# Minibinder variants against a gammaproteobacterial CENP-V/GFA domain-containing protein

Target sequence: MADVKYPISGSCQCGGVSYQLLAAPKAVVACHCRECQKLSTSAFSITAFVEEENIRFNGPLASWSRVADSGNVNDAAFCPTCGNRIYHYSKAQPGIIKLKPSNLDDTRIINPTRHVWVS

Starting binder sequence: QFSNLIRFLKRIAELAGNAESAGKEIEEIYDTISKDFPDKKEQARIDRQFEKAERAYEHDPDGLIDALLNILAQNGMSQDDLDEIMSDIFKIQQ

A model of the two together, with the target as the first chain:
Amino acid sequence: MADVKYPISGSCQCGGVSYQLLAAPKAVVACHCRECQKLSTSAFSITAFVEEENIRFNGPLASWSRVADSGNVNDAAFCPTCGNRIYHYSKAQPGIIKLKPSNLDDTRIINPTRHVWVS
Amino acid sequence: QFSNLIRFLKRIAELAGNAESAGKEIEEIYDTISKDFPDKKEQARIDRQFEKAERAYEHDPDGLIDALLNILAQNGMSQDDLDEIMSDIFKIQQ
């Protein structure tokens, strides 16, 4: 219930990429599938769904493109120096950034509001 | 094909107050799901899961959205496609 003050800054592990989140995410989702475990190297991955106008990025970002079973192309943006994954983005859904939010300076907002489980 | 899914998505839009404006997003969600699960026997099996979930969460928009995502994930949909569907859901709820 504590008031979260925006903007909130975040950065990759090495500091070469930084960003400011200007407003609350639309949702924060934990995904427990095997691919998310590989991505996060933990039991789950957290994604904050953020409107593109509410986040600003600085620094060099590399990308890796994947094609989902639907045929949609999804880009994963990461720091080319330290490898830290920063966000995912699909041109088929412009305007929404799928932020990997664990590198925010204030982590109170990364508590998931939804969970996706695979058994 | 997926008639229960379509009704399910319309229920989400109805509860958000956007039943008449959400047609594009519903169509996009349907297309994504149809491409992920092209086999008709599998579609029928998955579609029955939406029938049960709609009855369980008929007046609970968060329950409907959770059921949507979990049904799809448990049937093998990847995070990339789940994220696309979640993005469409946000547009429905605006």
């Amino acid at each position: 219930m504590a008031d979260v003050k925006y903007p909130i800054s975040g950065s990759c592990q090495c500091g070469g990429v930084s960003y400011q989140l200007l407003a609350a995410p639309k949702a924060v989702v934990a995904c427990h599938c095997r691919e998310c475990q590989k991505l996060s190297t933990s039991a789950f991955s957290i994604t904050a769904f953020v409107e593109e106008e509410n986040i600003r990025f600085n620094g060099p970002l590399a990308s890796w493109s994947r094609v989902a079973d639907s045929g949609n192309v999804n880009d994963a943006a990461f720091c080319p120096t330290c490898g830290n994954r920063i966000y995912h983005y699909s041109k088929a859904q412009p305007g929404i950034i799928k932020l990997k939010p664990s590198n925010l300076d204030d982590t109170r907002i990364i508590n998931p509001t939804r969970h996706v489980w695979v058994s | 094909q997926f008639s229960n899914l379509i009704r399910f998505l319309k229920r989400i839009a109805e509860l958000a107050g956007n039943a008449e404006s959400a047609g594009k997003e519903i169509e996009e969600i349907y297309d994504t799901i149809s491409k992920d699960f092209p086999d008709k026997k599998e579609q029928a099996r998955i579609d029955r899961q939406f029938e049960k979930a709609e009855r369980a969460y008929e007046h609970d928009p968060d329950g409907l959205i959770d059921a949507l995502l979990n049904i799809l994930a448990q049937n093998g949909m990847s995070q990339d496609d789940l994220d696309e569907i979640m993005s469409d859901i946000f547009k429905i709820q605006q």

All structures and changes in binding described here are computed predictions, not measurements.

## Trial 1: T32L and D81Q

Together, T32L and D81Q rank lower than the starting design. Binder T32, in helix 2, only grazes target S70 and N72, whereas D81, in helix 5, rests against S70 and hydrogen-bonds to its side chain and backbone. The variant cannot be placed reliably on the target. Losing the aspartate's bonds is a plausible cause, but neither mutation is tested alone, and the start remains the working design.

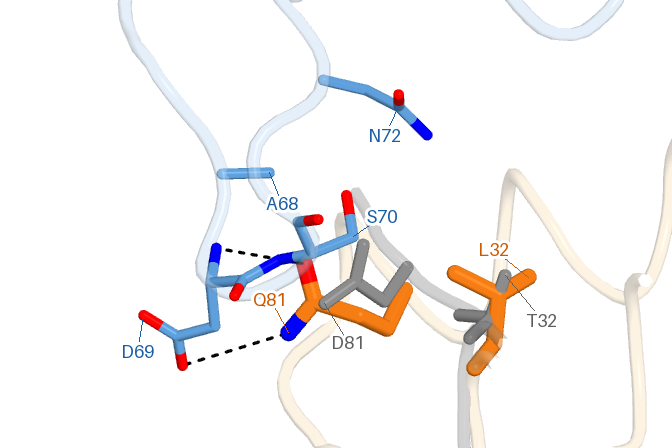
Binder mutations T32L and D81Q near target A68, D69, S70 and N72, with old side chains in gray, new ones in orange and target residues in blue. Throughout, dashed lines are the polar contacts of just the one model drawn; the text goes by what most predictions agree on, which may be fewer bonds.

## Trial 2: F90N

F90N is predicted to impair binding severely and is dropped. The phenylalanine, near the end of binder helix 5, lies against target K26, A27 and F49. With asparagine there is no dependable model of the complex, which suggests that a small polar amide cannot replace nonpolar packing on this patch.

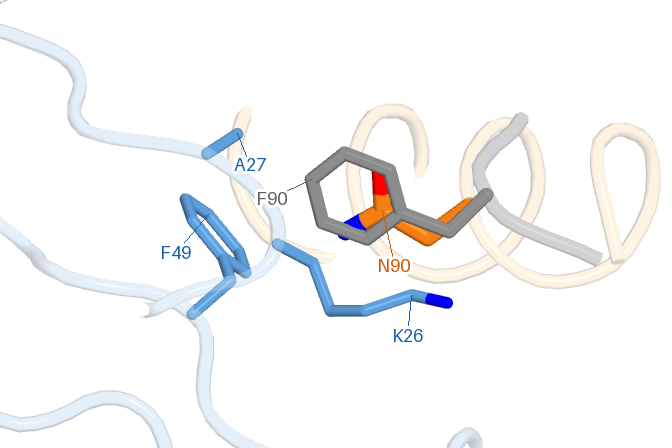
Binder F90N beside target K26, A27 and F49.

## Trial 3: N70E

N70E leaves predicted binding about the same and is not kept. In binder helix 4, N70 hydrogen-bonds to the backbone of target H115 and W117. Glutamate lacks the amide's hydrogen-bond donor and only brushes H115, V116 and W117, so those bonds appear dispensable here.

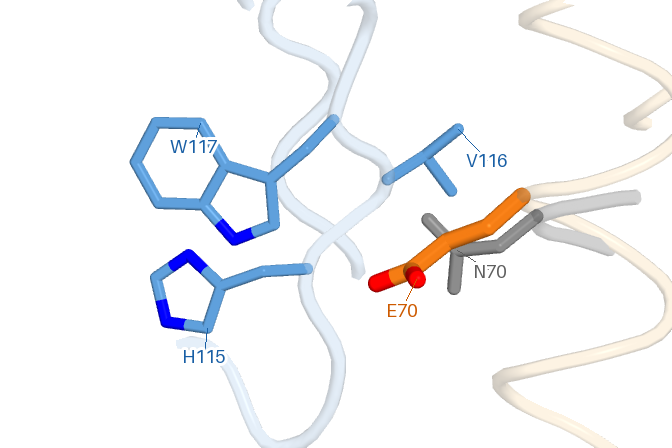
Binder N70E alongside target H115, V116 and W117.

## Trial 4: D36V

With D36V, the modelled interaction gets much stronger. D36, in binder helix 2, hydrogen-bonds to the backbone of target S70 but holds its negative charge close to target D69. Valine packs against both loop residues, and binder D81 gains a hydrogen bond to the D69 backbone. Relief of charge repulsion, along with the new packing, probably outweighs the lost bond. This variant becomes the working design.

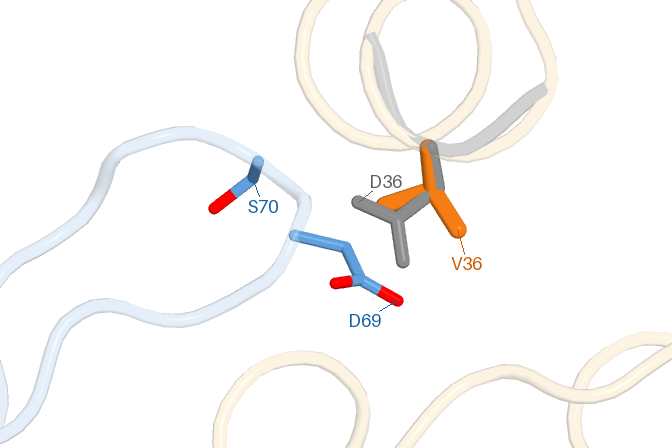
Binder D36V next to target D69 and S70.

## Trial 5: Q74L

Q74L comes out far behind in the prediction and is set aside. The glutamine in binder helix 4 skims target W117, V118 and S119, while leucine settles against V118. Elsewhere, binder Q79 and D88 lose their hydrogen bonds to target T47 and Q93, respectively, and binder D81 shifts its packing from target S70 to the like-charged D69. The cost may come from this wider rearrangement.

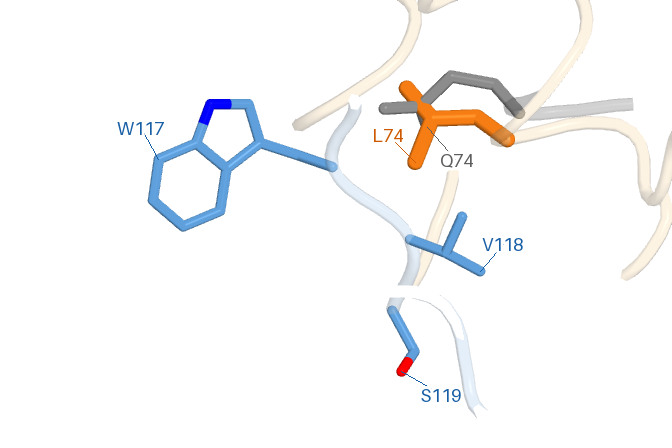
Binder Q74L with target W117, V118 and S119.

## Trial 6: D62L

The predicted effect of D62L is negative, so the aspartate stays. In binder helix 4, D62 forms a salt bridge with target R114 and also hydrogen-bonds to it through its own backbone. Leucine hardly reaches the arginine. Binder M86 gains packing against R114, but apparently too little to offset the looser hold at position 62.

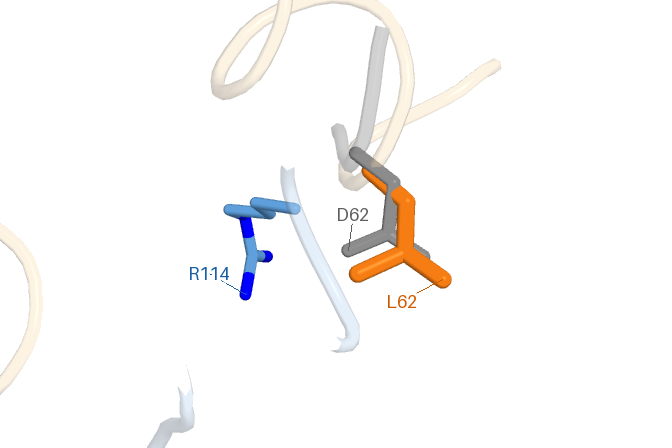
Binder D62L facing target R114.

## Trial 7: Q74T and K91H

The variant with Q74T and K91H ranks far lower, and neither mutation is kept. Binder T74 retains only a faint contact with target S119. In helix 5, K91 hydrogen-bonds to target Q93, whereas histidine just grazes target I96. Binder D81 again loses its packing on target S70 and approaches the charge of D69. The resemblance to Q74L hints at a role for position 74, though the two mutations cannot be separated.

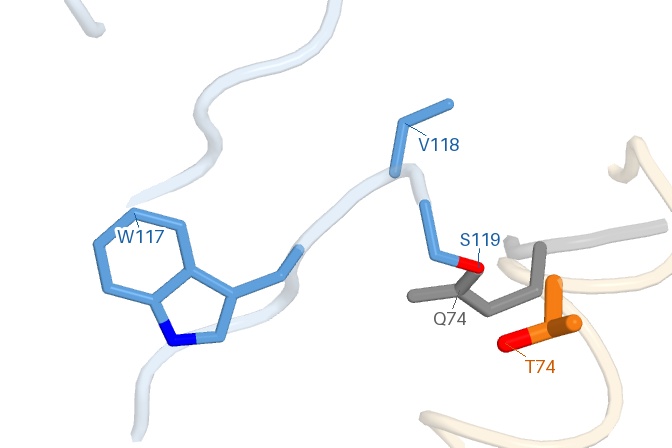
Binder Q74T near target W117, V118 and S119.

## Trial 8: E28F and D88A

Combining E28F and D88A is predicted to improve binding, and both join the working design. In binder helix 2, E28 scarcely meets target Q93, while phenylalanine packs against A92 and Q93. In helix 5, alanine gives up the hydrogen bond from D88 to Q93.

Nearby, binder E84 gains packing on target S90, binder S87 hydrogen-bonds to target K98, and binder K91 bonds to the backbone of target P94. The pair may seat the binder more closely around this loop, but neither mutation can take the credit alone.

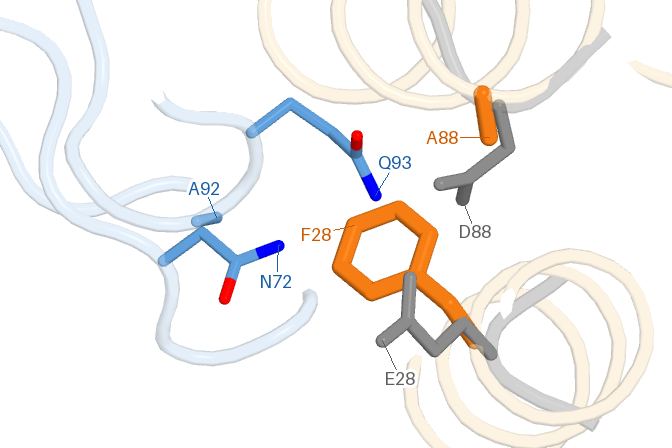
Binder E28F and D88A with target N72, A92 and Q93.

## Trial 9: L69F and K91F

The modelled interaction gets weaker with L69F and K91F, so the working design stands. L69, in binder helix 4, packs against target V116, which the bulkier phenylalanine touches only lightly. F91 keeps the lysine's packing on target I96 but cannot supply its hydrogen bonds to Q93 and the P94 backbone. Bonds from binder N70 to the target H115 backbone and from binder Q94 to target E51 also disappear. Either mutation could be responsible.

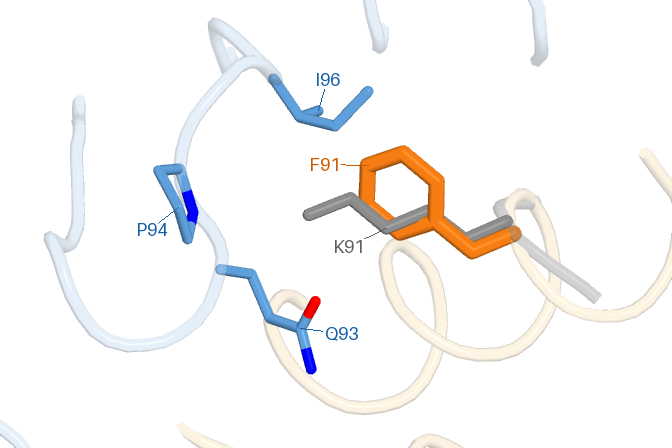
Binder K91F beside target Q93, P94 and I96.

## Trial 10: F28E and E84L

F28E with E84L comes out behind in the prediction and is not carried forward. Restoring binder E28 removes the ring's packing on target A92 and Q93. In helix 5, E84 lies against target S90 and Q93 and forms a salt bridge with K98. Leucine packs against target N72 and Q93 and bonds to Q93 through its backbone, but has no charge to pair with K98.

Binder D80 gains hydrogen bonds, while binder S87, K91 and Q94 lose theirs to target K98, P94 and E51, respectively. The missing ring and the missing salt bridge may both contribute.

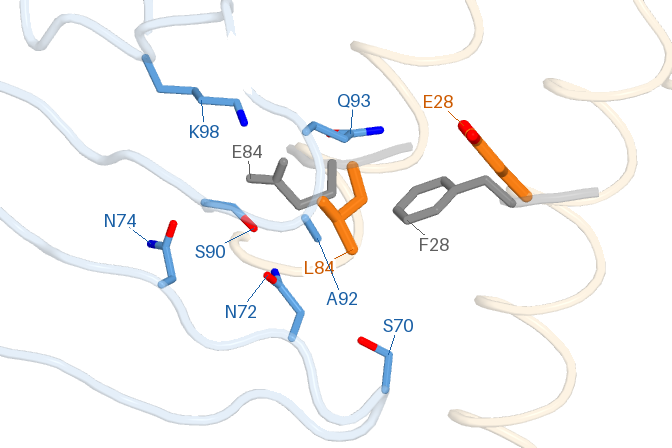
Binder F28E and E84L among target N72, S90, A92, Q93 and K98.

## Trial 11: V36E

V36E is predicted to impair binding, and valine is retained. Glutamate still packs against target D69, but loses valine's contact with S70 and brings back the neighboring negative charge. Binder D81 also loses its bond to the D69 backbone and its packing on S70. Both acidic residues rank below valine at position 36, which supports charge repulsion as the explanation.

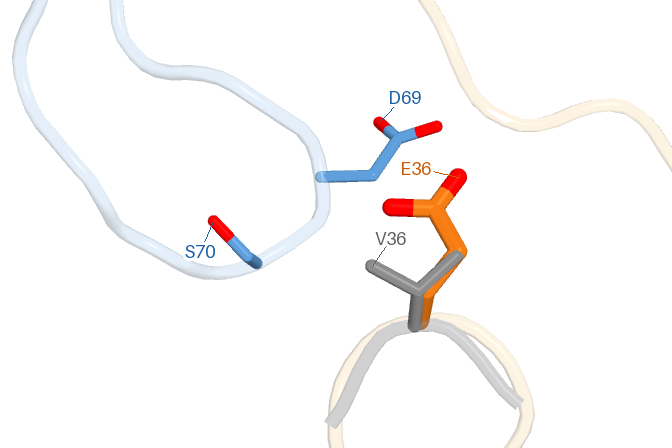
Binder V36E next to target D69 and S70.

## Trial 12: D66N

D66N makes little difference to the prediction and is not adopted. The salt bridge from this helix 4 position to target R114 becomes a hydrogen bond, and binder M86 gains packing on the arginine. A neutral polar partner seems sufficient here, perhaps because binder D62 still supplies a charge.

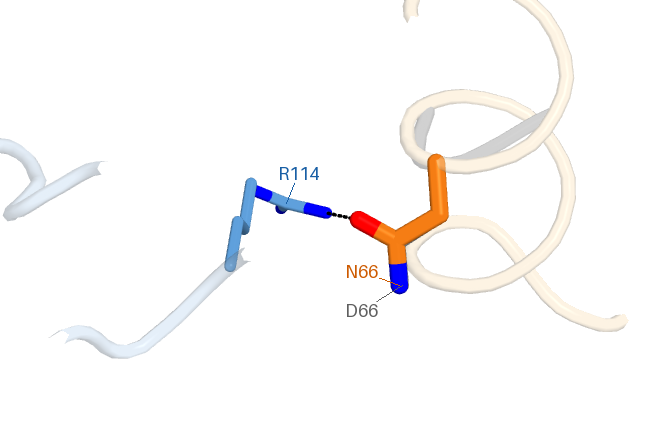
Binder D66N facing target R114.

## Trial 13: Q79T

Q79T ranks about level with the working design, which keeps its glutamine. Early in binder helix 5, Q79 rests on target C36, while threonine contacts both E35 and C36. Binder D80 gains packing on target R66 but comes near the like charge of E35, and binder E84 adds a hydrogen bond to target N74. These gains and costs may cancel.

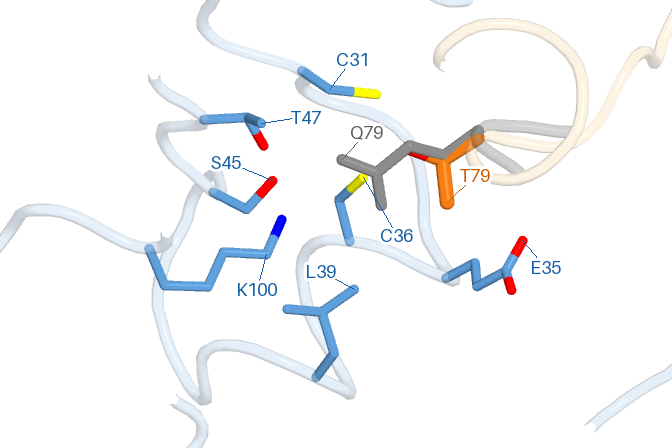
Binder Q79T with surrounding target residues, including C31, E35, C36 and T47.

## Trial 14: F90I

The predicted effect of F90I is positive, and it enters the working design. Isoleucine preserves the packing on target K26 and F49 while losing that on A27, so the contacts alone do not explain the gain. Taken with F90N, the result suggests that binder position 90 needs a hydrophobic side chain, though not necessarily an aromatic one.

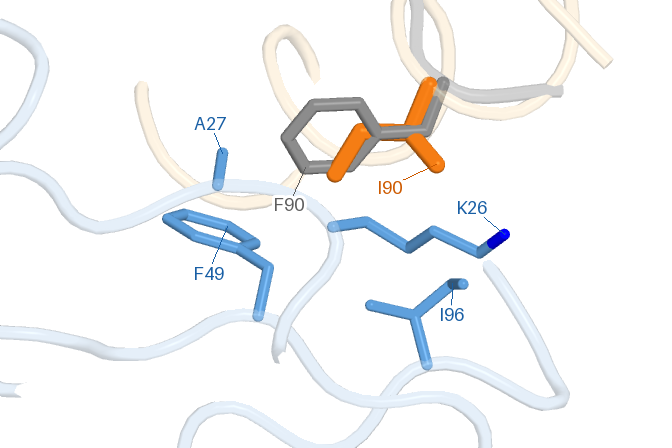
Binder F90I beside target K26, A27, F49 and I96.

## Trial 15: A88S

Predicted binding is essentially unchanged by A88S, so alanine remains. Binder A88 makes only marginal contact with target Q93, and serine restores a hydrogen bond to it. That bond seems to add little, possibly because water can satisfy the same groups when the proteins are apart.

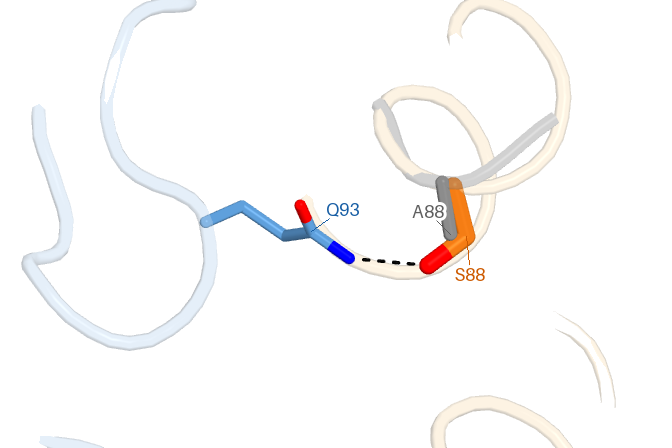
Binder A88S near target Q93.

## Trial 16: D62Y and L82I

D62Y with L82I comes out about even in the prediction, and neither is kept. Binder Y62 loses the salt bridge to target R114 but keeps the backbone hydrogen bond, packs against the arginine and bonds to the backbone of target T113. In helix 5, position 82 only brushes target V116 with either side chain, and binder Q79 gains packing on target C31. Tyrosine may compensate for the lost charge in a way that L62 does not, although it is not tested alone.

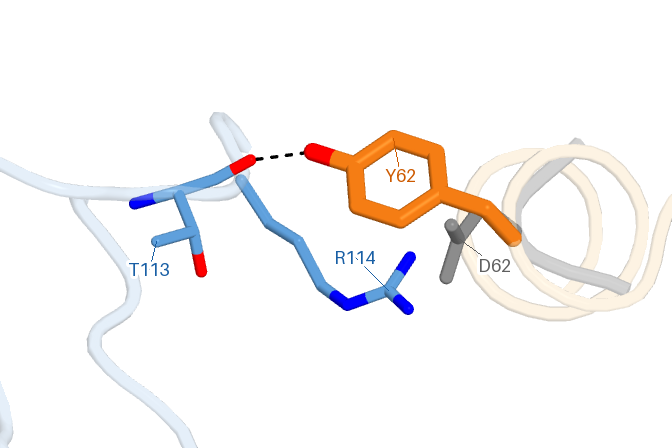
Binder D62Y with target T113 and R114.

## The design with E28F, D36V, D88A and F90I

The best design overall is the working design from trial 14. It ranks far higher than the start, and its interface is predicted with confidence.

Final binder sequence: QFSNLIRFLKRIAELAGNAESAGKEIEFIYDTISKVFPDKKEQARIDRQFEKAERAYEHDPDGLIDALLNILAQNGMSQDDLDEIMSAIIKIQQ

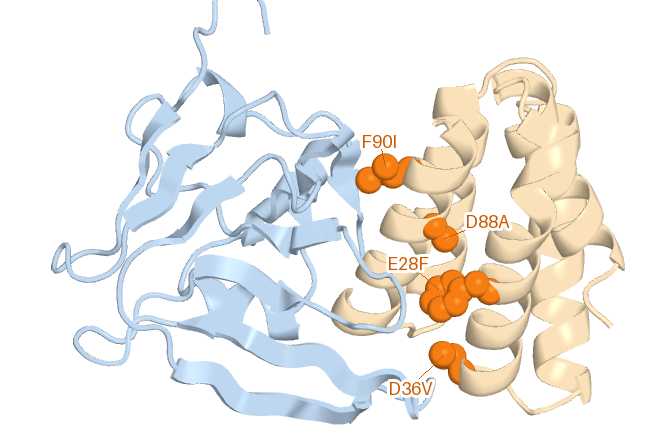
The whole final complex, with the target in pale blue, the binder in pale orange and side chains that differ from the start as orange spheres.

## What this target wants from a binder

The predictions favor an interface carried by binder helices 4 and 5, with nonpolar support from helix 2. Binder position 36 does best with valine against target D69 and S70. Position 90 favors a hydrophobic residue against target K26 and F49, with isoleucine ahead of phenylalanine. Binder F28 on target A92 and Q93 is favored in combination with a small residue at 88, either alanine or serine.

The higher-ranked designs also keep several polar residues. Binder position 62 holds target R114 with aspartate, or possibly tyrosine, while position 66 accepts aspartate or asparagine. Binder Q74, which packs against target V118 in the final model, appears worth keeping. Evidence from paired mutations alone also supports binder D81 at target S70, E84 at target K98, K91 at target Q93 and P94, and L69 at target V116.

The predictions argue against an acidic residue at binder position 36, a small polar residue such as asparagine at 90, and leucine at 62 or 74. They give little reason to chase individual hydrogen bonds, since losing them at binder position 70 or adding one at 88 hardly changes modelled binding.